Q: How can a small helical protein grip a surface where greasy side chains lie among charged ones, when covering the former risks stripping water from the latter? That is the problem at this site on an AcrR family transcriptional regulator from Parvularcula.

The target is: MANEDKARDDKADNVVVLRELGRALRRQGPHVDVADLASETGLDETVIRVNFPKGRQDIIDAVIGDTCEEFDETVTNPMLSSASPREALQEAADGLSAYYEGGARTCLFRLFSVPDGTPHAPVIKDAAQRFLDALATVYARAGREESAARARAHRTFAELQGTLVLGQMTGDTTLFRAFTDQLPRTV

The starting binder, 63 residues long, is: MSIEYLERLYEKVEKAAKEIKEELKKSGLEEYLPYYEREFQAAVEVLEARKEEAERREREENR

Structure prediction before any mutation:
């Protein structure tokens, strides 16, 4: 009984630690170190290092893995299971709005765009490619020729990134919301 | 959305870009400049596309 309550409390604490570290990474950017993360989150640096022995490397890997899974579950997978191209793009619009919190949440692709050769770059590229492939599939189902569908998918992805950056730089998420409102009409 | 609104956003982007670049240089982190410059360019491209669309719409309305 007491051991089970303690194990549950420890498990909840680990989830809270990862979520707080992820928020700090999004706020401070990819150059932040473990000491800065400890200061930002109020967590004991020793506790962080016990849970993440390689320090910044382990933290970034865990955060990236988690947020890429969240993106797949929230955005990409619902698109692929939709009955029509328009419904798929509506699912994408709803998922993007939820995942990015109306445009206020920092984009993981911007946050972790660091020099090639880092361990997390392939995970980000793979998640982005899965989304691009899903978009291209949807546009092709809507009747576009294959190369046109891929071009439209890249335009859609570029607009997503640009509107997220605008929201982060200016504090104004209006263009992100306009982008998600218009997305189903791009079939 | 109006051309004036888009121009105000561009000014905010330019200001934010300048502040970030200055902070990176001051902190000895210039290796990150290319990554932020790419993101600044992405934001500018969206604003330019929206402005061109708004200008085209105004020309069509004035015919």
């Amino acid at each position: 009984m007491a051991n089970e309550d303690k194990a549950r409390d420890d498990k909840a604490d680990n989830v809270v630690v990862l979520r707080e570290l992820g928020r700090a990474l999004r706020r401070q950017g990819p150059h932040v170190d473990v000491a800065d993360l400890a200061s930002e989150t109020g967590l004991d640096e020793t506790v962080i290092r016990v849970n993440f022995p390689k320090g910044r490397q382990d933290i970034i890997d865990a955060v990236i893995g988690d947020t890429c899974e969240e993106f797949d579950e929230t955005v990409t997978n619902p698109m692929l299971s939709s009955a029509s191209p328009r419904e798929a793009l509506q699912e994408a619009a709803d998922g993007l709005s939820a995942y990015y919190e109306g445009g206020a949440r920092t984009c993981l692709f911007r946050l972790f765009s660091v020099p090639d050769g880092t361990p997390h770059a392939p995970v980000i590229k793979d998640a982005a490619q899965r989304f691009l492939d899903a978009l291209a599939t949807v546009y092709a189902r809507a009747g576009r020729e294959e190369s046109a569908a891929r071009a439209r998918a890249h335009r859609t992805f570029a607009e997503l990134q640009g509107t997220l950056v605008l929201g982060q730089m200016t504090g104004d998420t209006t263009l992100f919301r306009a982008f998600t409102d218009q997305l189903p009409r791009t079939v | 959305m109006s051309i004036e609104y888009l121009e105000r956003l561009y000014e905010k982007v330019e200001k934010a870009a300048k502040e970030i670049k200055e902070e990176l240089k001051k902190s000895g982190l210039e290796e990150y400049l290319p990554y932020y410059e790419r993101e600044f360019q992405a934001a500018v491209e969206v604003l330019e596309a929206r402005k061109e669309e708004a200008e085209r719409r105004e020309r069509e309305e004035n015919r």

A: It needs to match nonpolar surface with nonpolar surface and find partners for the charges it covers. All structures and outcomes here come from computation, with nothing measured in the laboratory. Each design is compared with the baseline, the best so far.

Q: What does E45N, in the binder's second helix, do?

A: It outperforms the start in silico and becomes the baseline. Neither side chain touches the target consistently, so contacts leave the gain unexplained.

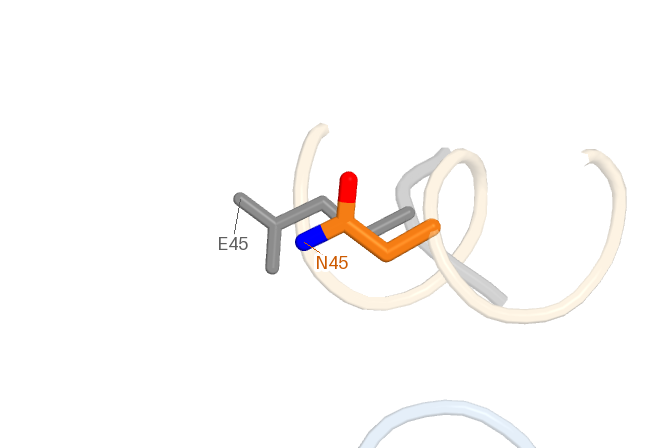
E45N, with no target residue near enough to draw; close-ups show old side chains in gray, new ones in orange and target residues in blue. In every panel, a dashed line is a polar contact in that particular model; a bond that most other predictions lack is treated as absent in the text.

Q: And Y5M, in the first helix?

A: It scores far below the baseline. Y5 donates a hydrogen bond to the target's D172, which methionine cannot do. However, the variant has no reliable placement on the target, so the cause is uncertain.

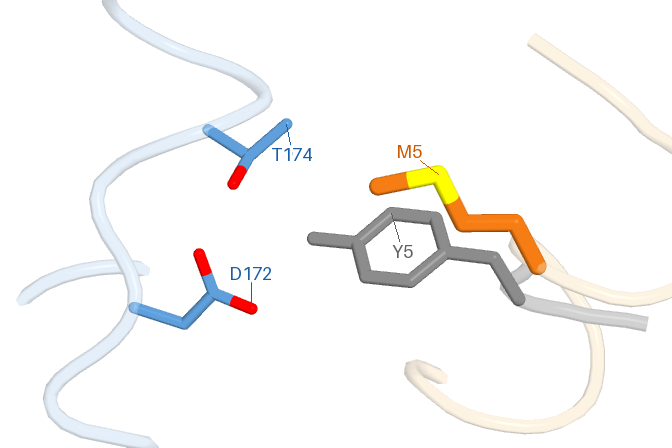
Y5M beside target D172 and T174.

Q: What about Y5H, L9A, Y36W and A42S together?

A: The combination is expected to reduce affinity sharply. In the baseline, Y5 bonds to the target's D172, L9 rests against T170, D172 and L175, Y36 meets M169, and A42 grazes G162. Alanine might leave a hollow, but without a dependable model of the complex, no substitution can be singled out.

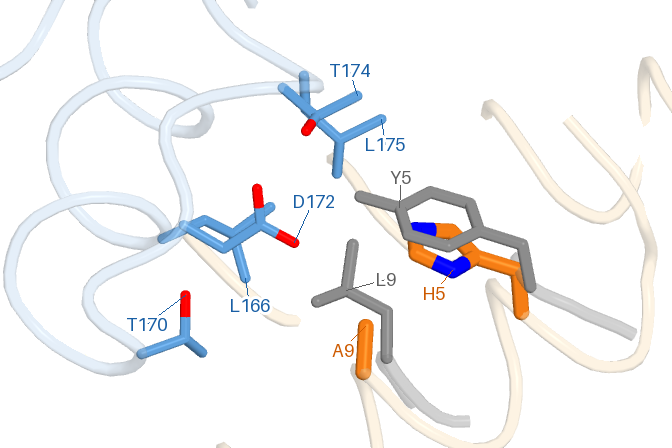
L9A and Y5H near target L166, T170, D172, T174 and L175.

Q: How do L47K and R50K, in the second helix, fare?

A: They underperform badly in silico, and the binder's position becomes uncertain. L47 lies against the target's L166, while R50 in this baseline hydrogen-bonds to Q182. A charge beside that leucine could be costly, though either lysine may be responsible.

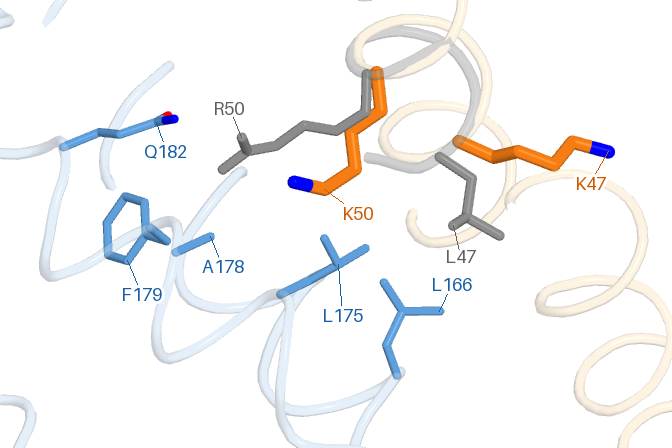
L47K and R50K overlaid on the earlier pose, near target L166, L175 and Q182.

Q: What happens with L9I?

A: It scores below the baseline. Of leucine's target partners, T170, D172 and L175, isoleucine keeps only D172, and binder V46 also loses touch with T163. Branching closer to the backbone probably fits this spot less well.

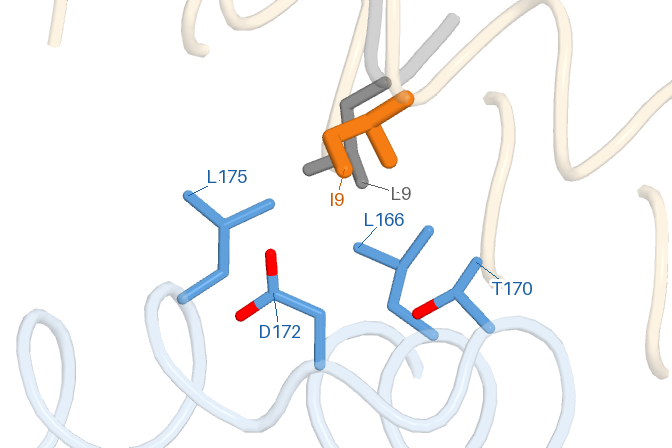
L9I among target L166, T170, D172 and L175.

Q: And L9F with A43L?

A: A large drop in affinity is expected, and no convincing complex emerges. Both substitutions add bulk where the binder already meets the target, L9 at T170, D172 and L175, and A43 at V165 and L166. Crowding at either is plausible.

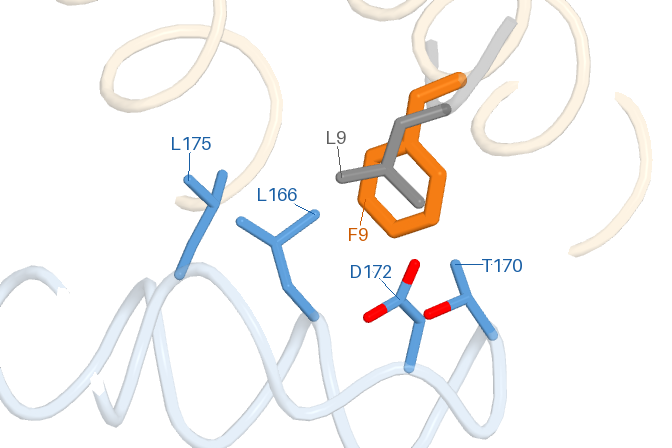
L9F overlaid on the earlier pose, near target L166, T170, D172 and L175.

Q: What comes of L9Y, K12E, V46E and R50W?

A: This design falls far below the baseline in silico, with no trustworthy docking. It disturbs L9's contacts, K12's touch on target T170, R50's bond to Q182, and V46's fit against E159, G162, T163 and L166. Glutamate near E159 may be repelled, but the effects cannot be separated.

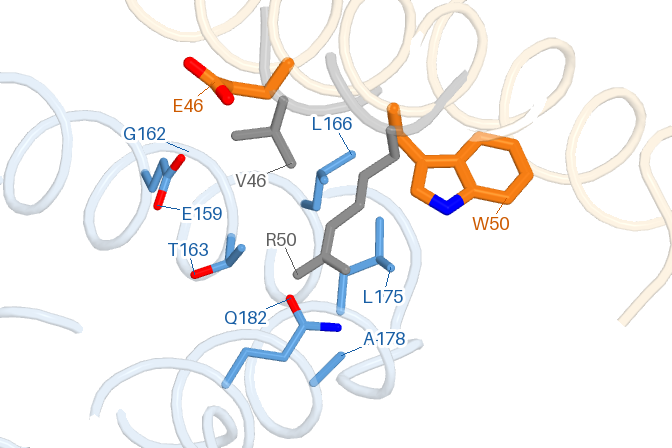
V46E and R50W overlaid on the earlier pose, near target E159, T163, L166 and Q182.

Q: How about E39H, in the second helix?

A: It is expected to reduce affinity. E39 forms a salt bridge with the target's R110 and leans on V165. Histidine still touches both and hydrogen-bonds to R110, while binder Y35 gains contact with L111, including a backbone hydrogen bond. These apparently do not make up for the lost charge pair.

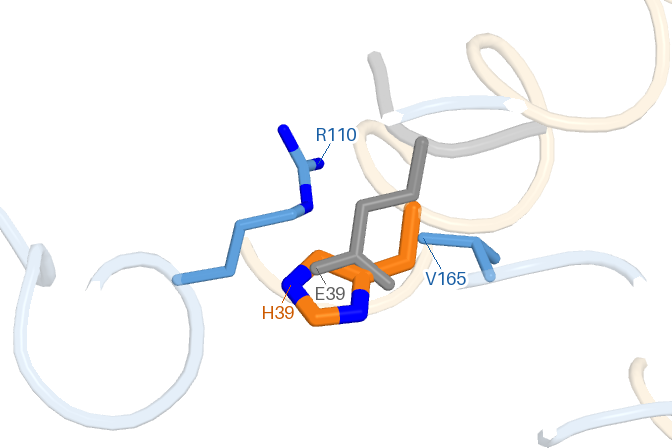
E39H with target R110 and V165.

Q: And Y5E with E39D?

A: The pair scores far below the baseline and cannot be placed with confidence. Y5E swaps a hydrogen-bond donor for a negative charge near the target's D172. E39D keeps its charge but may be too short to reach R110. Either could explain the drop.

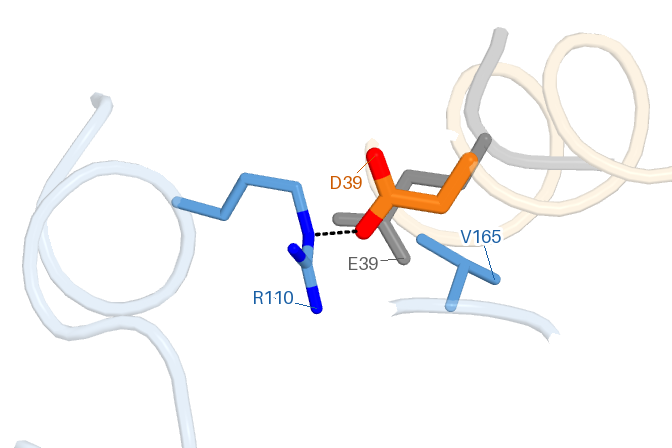
E39D near target R110 and V165.

Q: What do Y35K and L47F do?

A: They underperform by a wide margin in silico, leaving the binding mode unresolved. Y35 rests on P115 in a target loop, and L47 on L166. Lysine may suit the proline poorly, or phenylalanine may be too bulky.

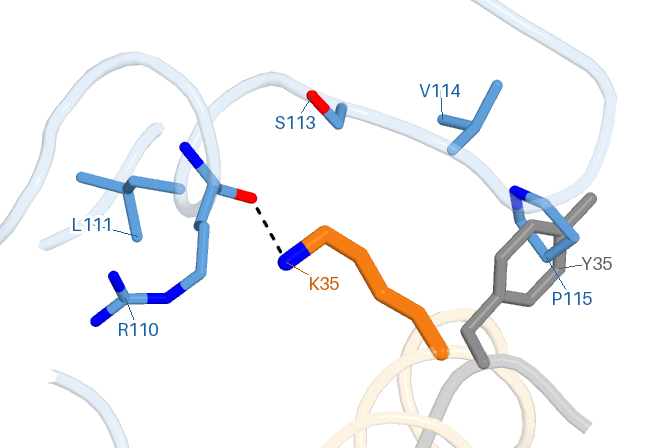
Y35K near target R110, L111, S113, V114 and P115.

Q: And L47P alone?

A: It is expected to reduce affinity greatly, with no credible arrangement of the two chains. Proline gives up the leucine that meets target L166 and, lacking a backbone NH, probably disrupts the binder's helix.

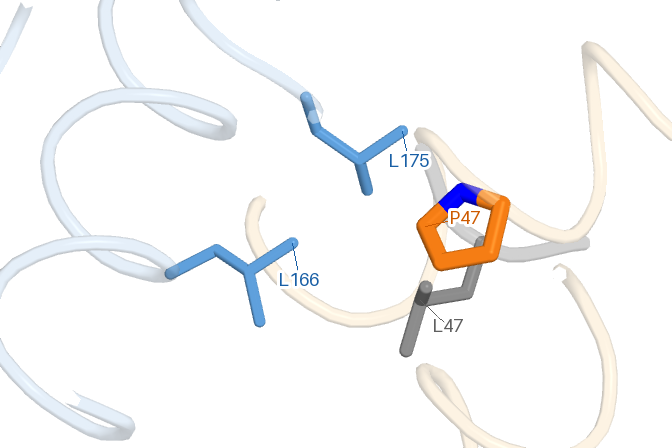
L47P near target L166 and L175.

Q: What about V13L with R50F, one in each helix?

A: This design scores above the baseline and replaces it. V13 touches only the target's M169, whereas the longer leucine also reaches L166 and T170. F50 trades arginine's hydrogen bond to Q182 for nonpolar contact with L175, A178 and F179. Binder V46 loses L166, but broader hydrophobic burial probably outweighs that. Neither substitution can be credited alone.

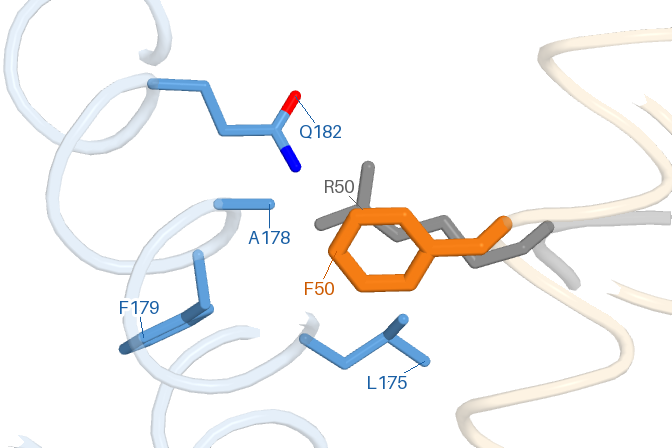
R50F with target L175, A178, F179 and Q182.

Q: How do Y5L and V46T compare?

A: They score about level with the baseline, which stays. Y5's hydrogen bonds to target D172 and T174 vanish, and leucine only brushes T174. T46 gives up T163 but hydrogen-bonds to the backbone of E159. Elsewhere, binder K12 gains a salt bridge to D172, M1 reaches T174 and A178, and L9 loses T170. Gains may offset losses, and Y5's bonds are evidently dispensable in this setting.

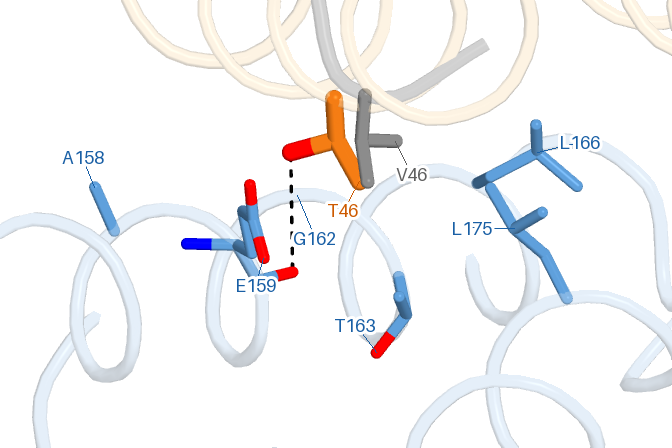
V46T near target E159, G162, T163 and L166.

Q: And L29E, in the second helix?

A: It is expected to enhance affinity and is carried forward. Neither residue has a lasting target contact. Binder Y32 even loses P115, and E39 loses its packing against R110 while keeping the salt bridge, so the contacts do not account for the improvement.

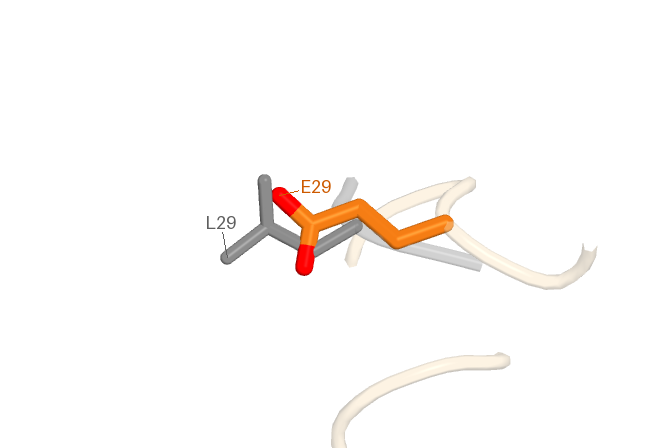
L29E, with no target residue near enough to draw.

Q: What does E39L do?

A: It underperforms heavily in silico. Leucine keeps the contact with target V165 but loses the salt bridge to R110. Together with E39H, this suggests that the negative charge matters here.

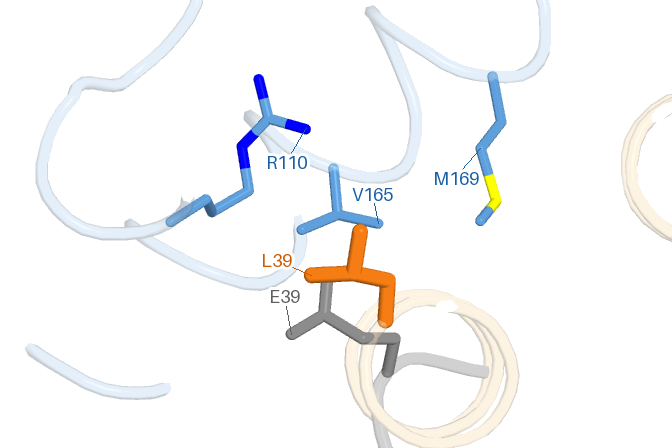
E39L with target R110, V165 and M169.

Q: What about Y35V, A42S, L47V and E53R, all in the second helix?

A: Together they outperform the baseline in silico and are kept. R53 forms a salt bridge with the target's E159, where E53 had no steady partner. V35 touches P115, while Y35 in this baseline meets V114. V47 keeps L166 but drops L175, and S42, like alanine, just skims G162. Binder E31 and Y32 gain P115, E39 nestles against R110 again, and L9 loses T170. The new charge pair and fuller loop contact are plausible causes, though no substitution is isolated.

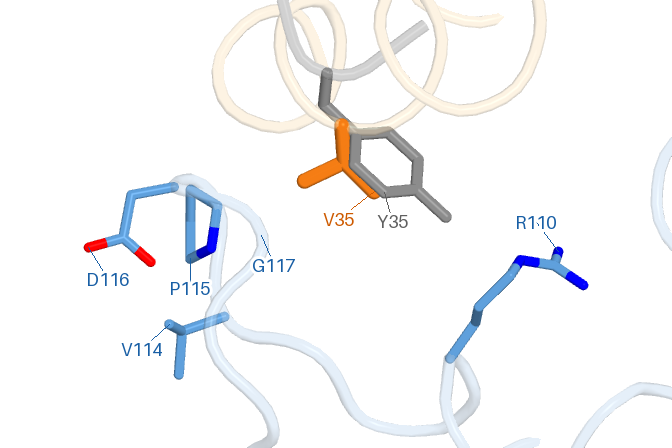
Y35V near target R110, V114, P115, D116 and G117.

Q: Which design is best overall?

A: That one, which scores far above the start and has a confidently predicted interface. It carries V13L, L29E, Y35V, A42S, E45N, L47V, R50F and E53R.

Its sequence is: MSIEYLERLYEKLEKAAKEIKEELKKSGEEEYLPVYEREFQSAVNVVEAFKERAERREREENR

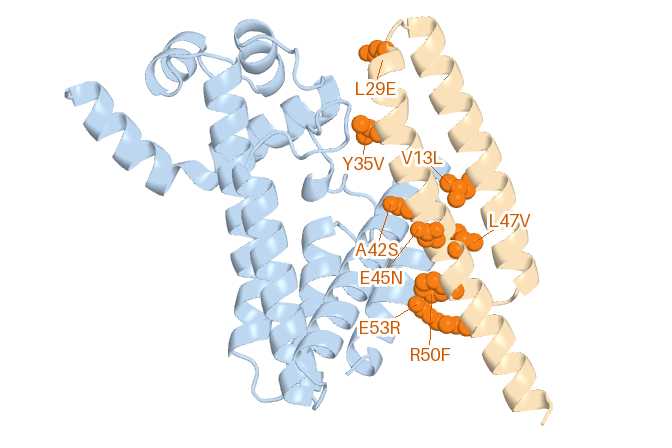
The final complex, with the target in pale blue, the binder in pale orange and changed side chains as orange spheres.

Q: What does this target want from a binder?

A: The predictions favor a nonpolar core over the target's V165, L166, M169, L175 and F179. The binder supplies leucines at 9 and 13, a small residue at 43, leucine or valine at 47 and phenylalanine at 50. Around that core, they favor complementary charges: glutamate at 39 for R110 and, less certainly, arginine at 53 for E159. Binder positions 31, 32 and 35 cover the target's P115, and Y5 bonds to D172, although leucine is tolerated there alongside V46T.

The single substitutions argue against an uncharged residue at 39, isoleucine at 9, methionine at 5 and proline at 47. Combined ones suggest, more tentatively, avoiding extra bulk at 9, 43 and 47, and new charges at 46 and 47.